The nanobody covered two neighboring features on its target, an HPF/RaiA family ribosome-associated protein: the extended N-terminal segment, and a helix face on which methionine lay among charged and polar side chains. All structures and binding effects described here were computed, not measured.

Target sequence: MDYIDMDIQVTPVNFNASQDLISHMKDYFMKLTKYNDQITSMDIFLESISDEKADKLVKLKILAPGHELYLQSNKEDFVTAAQDVYDRMKRQLTDQKEIDKDNRQNRPDKVY

Starting nanobody: EVQLVESGGGLVQAGGSLRLSCVASGIITDNDHMAWYRQPPGNERDWVATIGGRTVARADSVKGRFTVSRDNAKNTLYLQMNSLEPEDTATYYCWDIDRDIWGQGTLVTVSS

In silico complex, binder last:
Amino acid sequence: MDYIDMDIQVTPVNFNASQDLISHMKDYFMKLTKYNDQITSMDIFLESISDEKADKLVKLKILAPGHELYLQSNKEDFVTAAQDVYDRMKRQLTDQKEIDKDNRQNRPDKVY
Amino acid sequence: EVQLVESGGGLVQAGGSLRLSCVASGIITDNDHMAWYRQPPGNERDWVATIGGRTVARADSVKGRFTVSRDNAKNTLYLQMNSLEPEDTATYYCWDIDRDIWGQGTLVTVSS
């Protein structure tokens, strides 16, 4: 069986994240492979930012053949921010799959 | 209810190999995200690898040495461990991420 080897990295920016948080982020975002089986890397950044209420920022970069996708969200905590990024990335991956299918049939380059 | 049982652990000398199995009592499909974790004696549980569909992500410390595979017909997840080092000594756990079910673990001891 041929498996796709994917790189996934979680980088807490300027703070020490618990191993539980790092592991949660890796396993949570790995679920996005349900929507695109060609992903080759995921880079996740966790940051504290200057905001009164929504000071936890999650950034996600996904690489797949021919595509680089990037989303971020800041919320009151990292788990909530990750959920927002996940839901929005799921939508983009699902939409990208439909665009790729159309391109294989010689359809226009941009559909939005 | 699905149960997970790990096996294949034991005592091995550095440089040796072991293959761990995680057998599920219920049906496991490619839509299920499964992981291997390990807990070294006296330390926190560390992520080893995650598999979802045909995609595998592994910790940098085990890349090139550990291989993850799944046999859906046998409802079994495998961890092939090669070039074992004393630092690989740990109790290895299988986790069904989607169901939040952990196995009870299998001990791997790597002697120098």

Residues are numbered sequentially along each chain, not by an antibody scheme. In the starting model, the binder's CDR2 ran alongside the N-terminal segment, making backbone hydrogen bonds to target I4 and M6. CDR1 and CDR3 faced the helix between target D27 and K34, and framework residues reached both regions. Each mutant was made from, and compared with, the best design so far, called the parent.

## Mutant 1: G53L+R58P

Against the parent, the G53L+R58P mutant lost heavily on predicted affinity. In the parent's CDR2, G53 had grazed target Y3 and R58 had formed a salt bridge with target D5. The mutant could not be placed reliably on the target. Proline removed the charge and may have distorted the backbone, but its effect could not be separated from the leucine's.

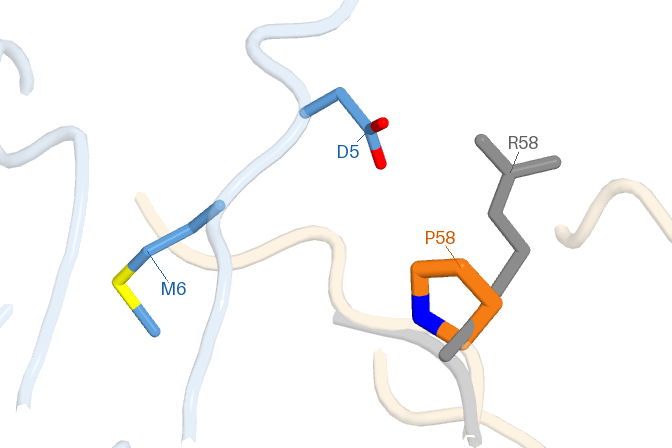
R58P laid onto the parent's pose, with the old side chain in gray, the new one in orange, and target D5 and M6 in blue. Each close-up shows one of several predicted models, with close polar atoms joined by dashes; a bond that most other predictions lack is treated as absent in the text.

## Mutant 2: T50I+I51L

T50I+I51L was roughly neutral for predicted binding, and the parent was retained. In CDR2, position 50 exchanged a hydrogen bond to target D27 for packing against it, and still touched target M30. L51 lay against target Y3, as isoleucine had. Elsewhere, binder D46 gained a hydrogen bond to target Q19 while binder I97 left target D27, so gains and losses may have cancelled.

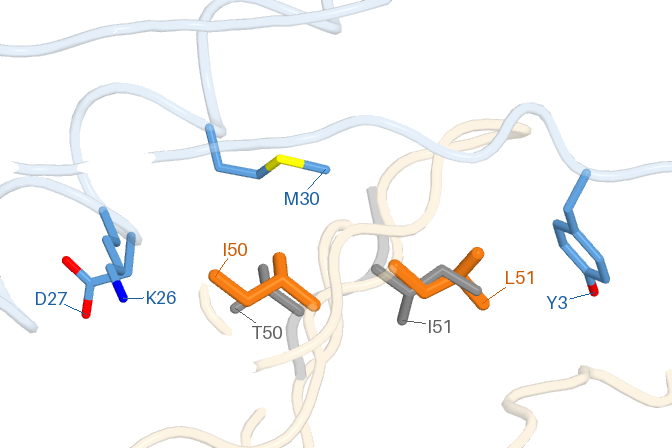
T50I+I51L with target Y3, K26, D27 and M30.

## Mutant 3: H33Q

Relative to the parent, H33Q made the modelled interaction much weaker. The CDR1 histidine had rested against target M30, K31 and K34, hydrogen bonding to target T33 and the M30 backbone. The mutant had no dependable pose. Since glutamine can also form hydrogen bonds, the result suggested that the flat, rigid ring mattered.

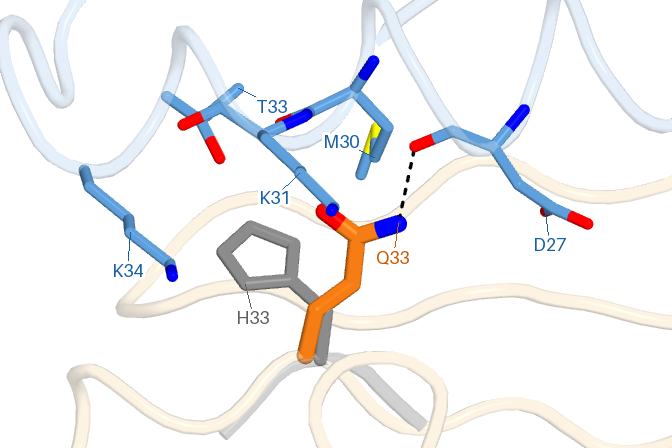
H33Q with target D27, M30, K31, T33 and K34.

## Mutant 4: H33Y

The H33Y mutant won on predicted affinity by a wide margin and became the parent. Tyrosine kept the packing against target M30, K31 and K34 and the hydrogen bond to target T33, while its backbone partner shifted from M30 to K34. Binder T55 also gained contact with target M30. The larger ring probably covered the methionine and the lysines' hydrocarbon stems better, with its hydroxyl reaching farther along the helix.

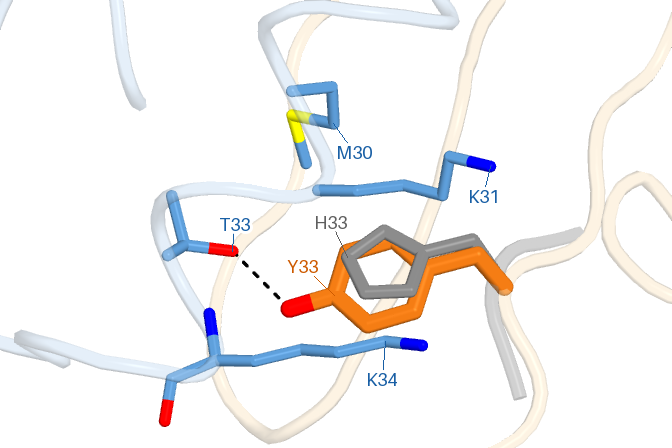
H33Y with target M30, K31, T33 and K34.

## Mutant 5: R54K

R54K was essentially neutral for computed binding and was not kept. Either residue at this CDR2 position made a backbone hydrogen bond with target I4 and a salt bridge with target D37, although side-chain packing moved from those residues to target M1. Conserving the backbone pairing and the charge was apparently sufficient.

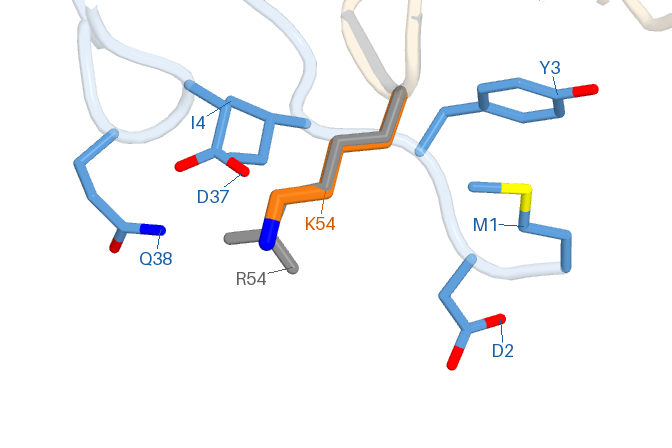
R54K with nearby target residues, including M1, I4 and D37.

## Mutant 6: Y33E+W95N

Y33E+W95N made the predicted interaction far weaker than the parent's. Y33 had spanned the target helix from M30 to K34, and W95 in CDR3 had leaned on target D27. With both rings replaced by smaller polar groups, no convincing complex emerged. Lost packing was a plausible cause, though neither substitution was tested alone.

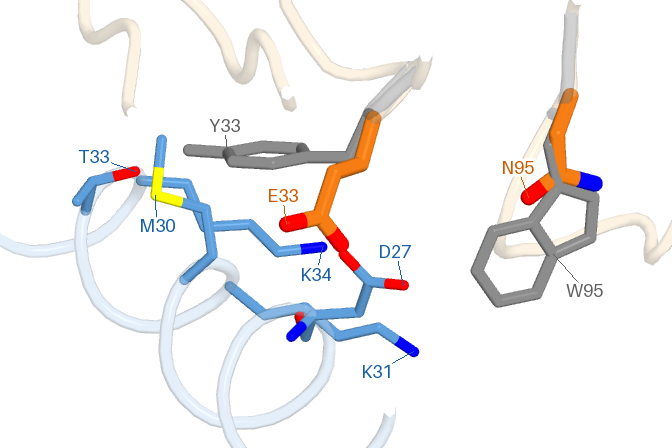
Y33E+W95N with target D27, M30, K31, T33 and K34.

## Mutant 7: G52K+V56I

Against the parent, G52K+V56I lost badly on computed affinity. In CDR2, G52 had lightly touched target M30 and T33, while V56 had packed against target Y3 and paired with the backbone of I4 and M6. The mutant's placement was uncertain. Lysine may have crowded the helix, or the bulkier isoleucine may have disturbed the pairing.

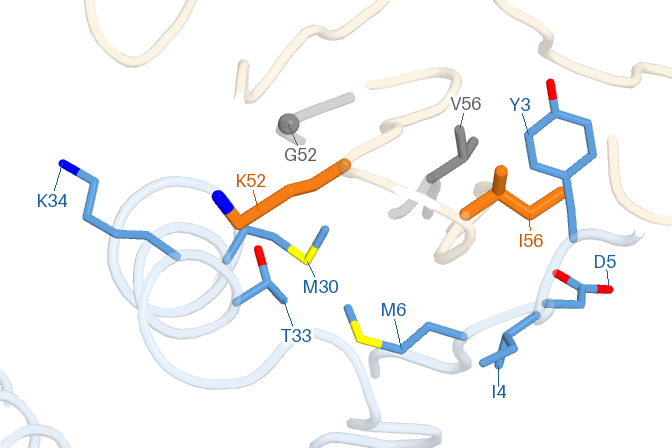
G52K+V56I with target Y3 to M6, M30, T33 and K34.

## Mutant 8: N31K

N31K was predicted to be about neutral for binding, so the parent stood. Both asparagine and lysine at this CDR1 position only brushed target K34. The added positive charge presumably stayed exposed to solvent, where it would matter little.

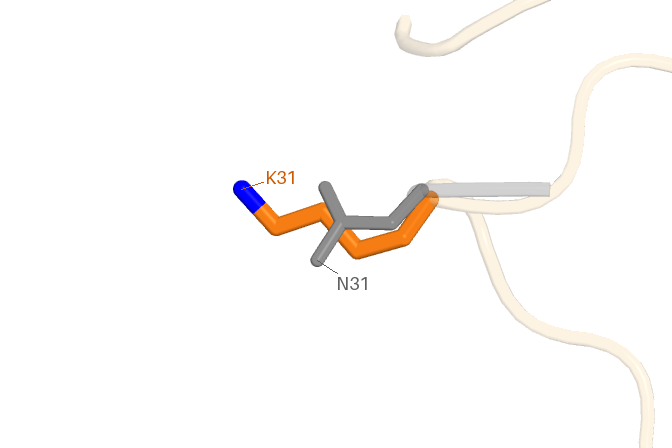
N31K, with no target residue close enough to be drawn.

## Mutant 9: T55R

Relative to the parent, T55R greatly weakened the modelled interaction. The CDR2 threonine had nestled among target M6, M30 and T33. Arginine gave up M30 but reached target I4, D37 and Q38, and hydrogen bonded to the target backbone at D37 and I39. Binder A57 lost contact with target M6. The new contacts perhaps could not repay the cost of fitting a long, charged side chain into a site suited to a compact one.

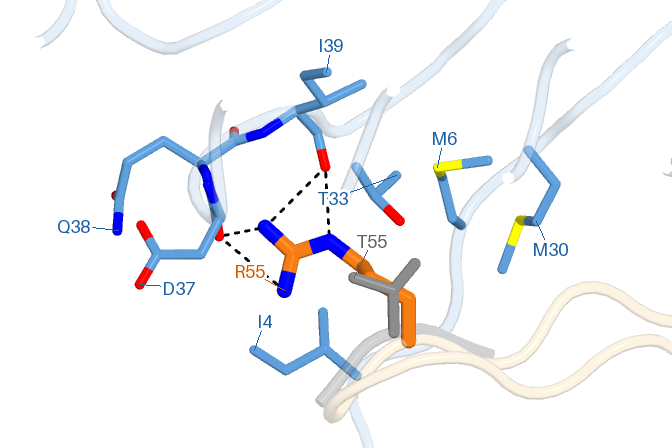
T55R with target I4, M6, M30, T33 and D37 to I39.

## Mutant 10: D98M

D98M was strongly unfavorable for predicted binding. The CDR3 aspartate had formed salt bridges with target K31 and K34, which uncharged methionine could not reproduce. Loss of this charge pairing was the likely cause, although the mutant gave no trustworthy pose to inspect.

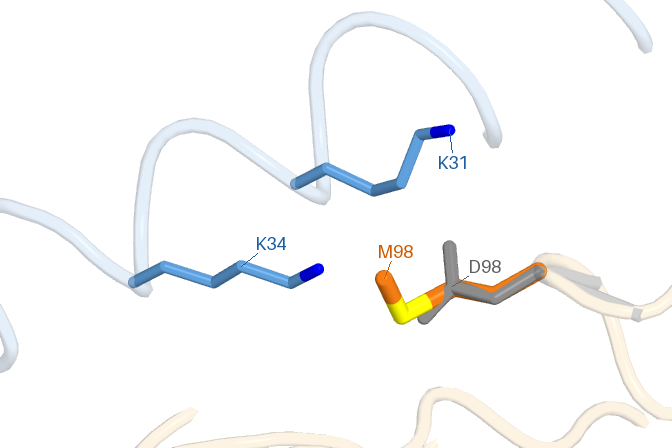
D98M laid onto the parent's pose, with target K31 and K34.

## Mutant 11: A57L

The A57L mutant fell far behind the parent in predicted affinity. In CDR2, alanine had touched target M6 and M30, whereas leucine met target I8, K26 and M30. Binder W47 shifted from target I8 to S23, binder T55 lost target T33, and binder D60 lost its hydrogen bond to target Q9. The extra bulk seemed to unsettle its neighbors.

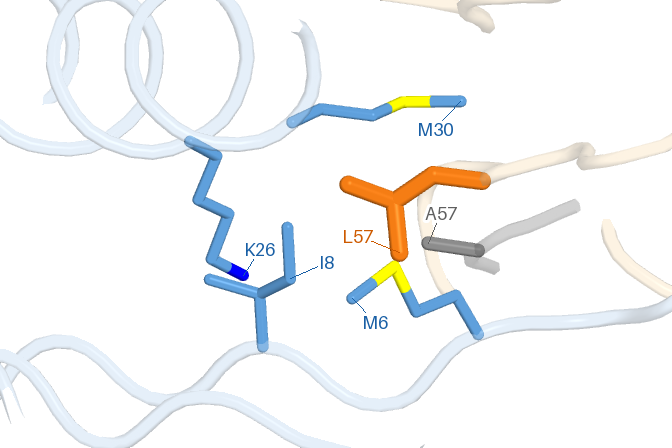
A57L with target M6, I8, K26 and M30.

## Mutant 12: G52L+G53Q

G52L+G53Q made the computed interaction much weaker. Both CDR2 glycines had made only glancing contact. L52 now packed against target K34, and Q53 skimmed target Y3 and T33. However, binder Y33 lost its hydrogen bonds to target T33 and K34, as did binder T50 to target D27. Every mutant that replaced either glycine fared poorly, suggesting a need for space or backbone flexibility, though neither was changed alone.

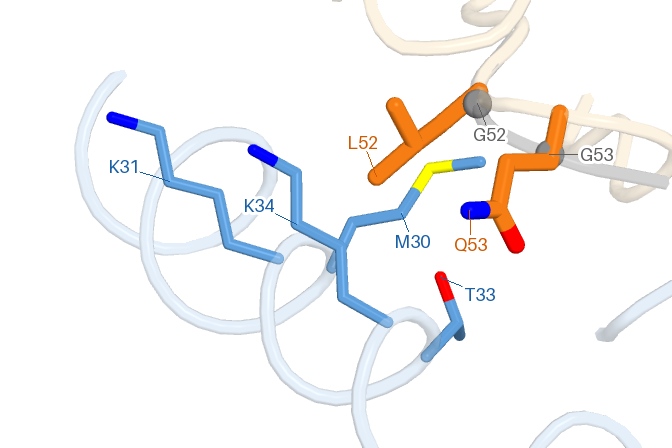
G52L+G53Q with target M30, K31, T33 and K34.

## Mutant 13: A35Y+T55H

Against the parent, A35Y+T55H lost heavily on modelled affinity. In CDR1, A35 had scarcely reached target D27; tyrosine packed against it and bonded to its backbone, while binder T50 lost its own bond to D27. H55, like the earlier arginine, left target M30 for I4, D37 and the I39 backbone, and binder A57 again lost target M6. The repetition hinted at crowding around position 55, but tyrosine could have contributed.

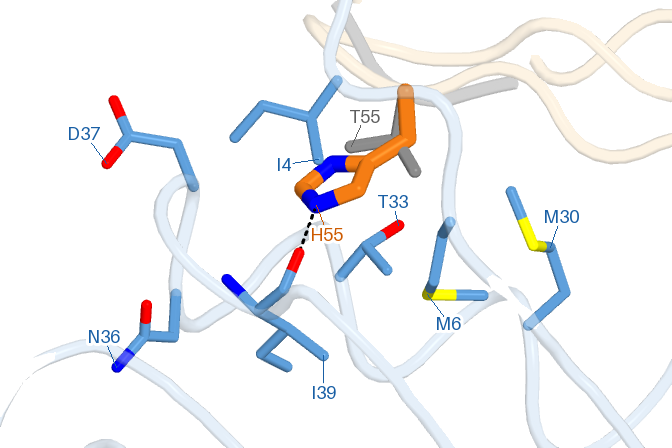
T55H with nearby target residues, including M6, M30, T33, D37 and I39.

## Mutant 14: Y33N

Y33N was highly unfavorable for predicted binding. Asparagine touched target K31 and hydrogen bonded to the M30 backbone, as histidine once had, but lacked the packing against target M30 and K34 and the bond to T33. Together with the glutamine and glutamate mutants, this supported a preference for an aromatic ring at binder position 33.

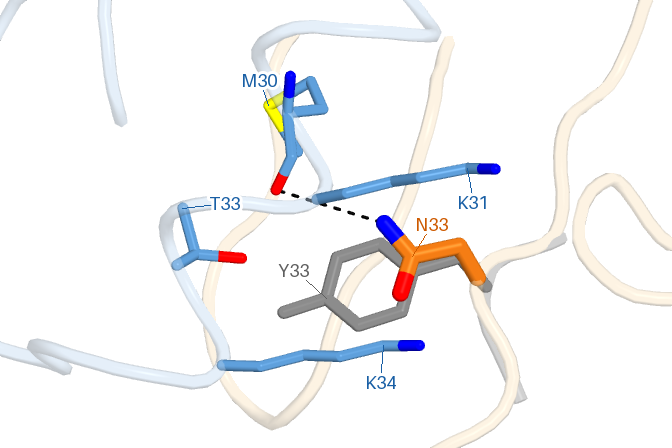
Y33N with target M30, K31, T33 and K34.

## Mutant 15: R58G

Relative to the parent, R58G made the predicted interaction far weaker. The salt bridge to target D5 disappeared, and glycine made no stable contact, although binder V56 now touched D5. This single substitution showed that the arginine mattered in the model, probably through its charge, though glycine may also have loosened CDR2.

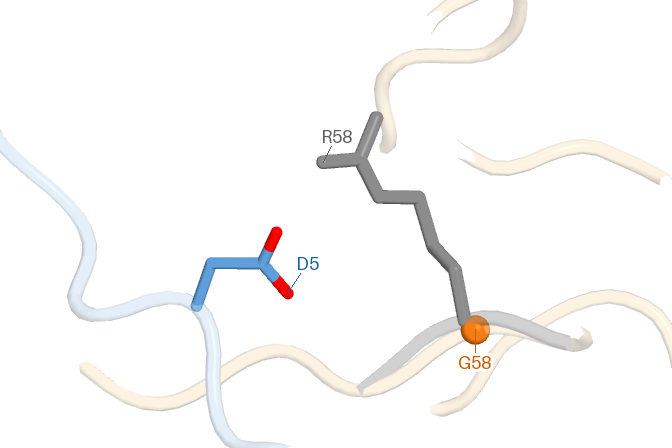
R58G with target D5.

## Mutant 16: W95F

The W95F mutant beat the parent on predicted affinity and was carried forward. The CDR3 tryptophan had packed against target D27, whereas phenylalanine hardly reached it. The contacts did not explain the gain. A smaller ring may simply have been easier to accommodate.

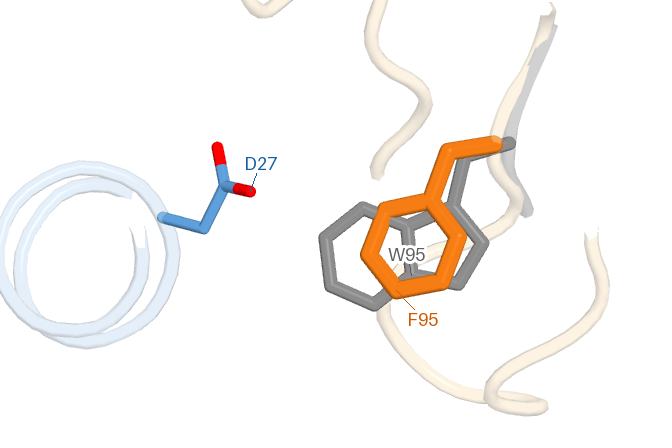
W95F with target D27.

## Mutant 17: D98Y

D98Y was unfavorable for computed binding. Tyrosine lay against target K31 but forfeited the salt bridges to K31 and K34. New framework contacts, from binder Y37 to target D27 and binder E44 to target Q19, apparently did not compensate. As with methionine, the result pointed to a preference for negative charge beside these lysines.

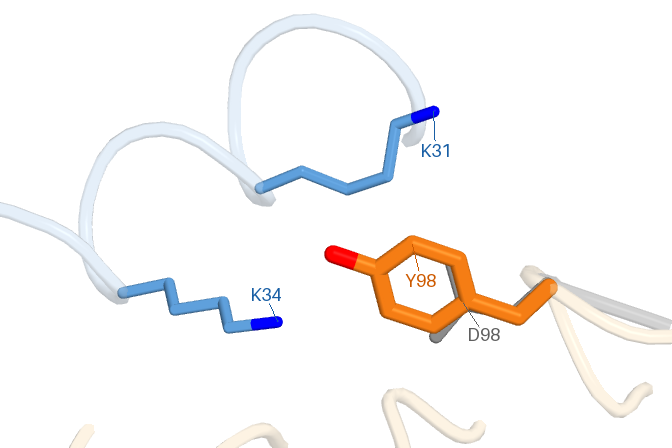
D98Y with target K31 and K34.

## Mutant 18: T50I+I97T

Relative to the parent, T50I+I97T made the predicted interaction stronger, and both substitutions were kept. In CDR3, T97 still packed against target D27 and added side-chain and backbone hydrogen bonds to target K31. I50 again traded its hydrogen bond to target D27 for packing. Binder A57 lost contact with target M30, and binder D98 lost its bridge to target K34. Because T50I had been neutral alongside I51L, the threonine was a tempting explanation, but no mutant isolated it.

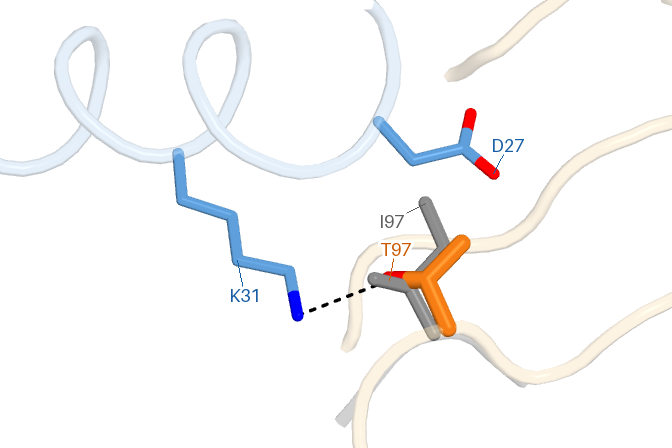
I97T with target D27 and K31.

## The resulting design

The best design overall carried H33Y+T50I+W95F+I97T and was predicted to bind far more strongly than the starting nanobody, with a confidently modelled interface.

Final sequence: EVQLVESGGGLVQAGGSLRLSCVASGIITDNDYMAWYRQPPGNERDWVAIIGGRTVARADSVKGRFTVSRDNAKNTLYLQMNSLEPEDTATYYCFDTDRDIWGQGTLVTVSS

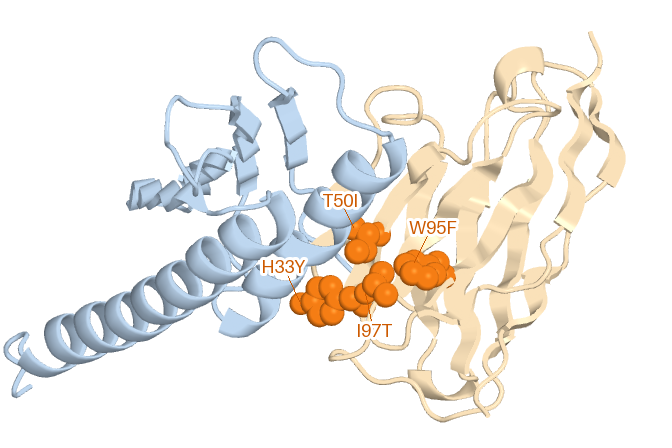
The final complex, with the target in pale blue, the binder in pale orange, and the side chains that differ from the start as orange spheres.

Along the target helix, the predictions favored an aromatic residue at binder position 33, with tyrosine the best of those tried, covering target M30, K31 and K34 and hydrogen bonding to T33. They also favored aspartate at 98 opposite target K31, and phenylalanine over tryptophan at 95. Isoleucine at 50 and threonine at 97 were favored as a pair, providing packing over target D27 and M30 and hydrogen bonds to K31.

Along the N-terminal segment, the favored designs kept binder residues 54 and 56 paired with the target backbone, and arginine at 58 opposite target D5. Where segment and helix met, they kept the binder's compact T55 and A57, together with the glycines at 52 and 53. Lysine was tolerated at binder positions 31 and 54 without benefit. The predictions argued against removing the ring at 33, neutralizing 58 or 98, or enlarging the small CDR2 residues, even when the larger side chain made new contacts.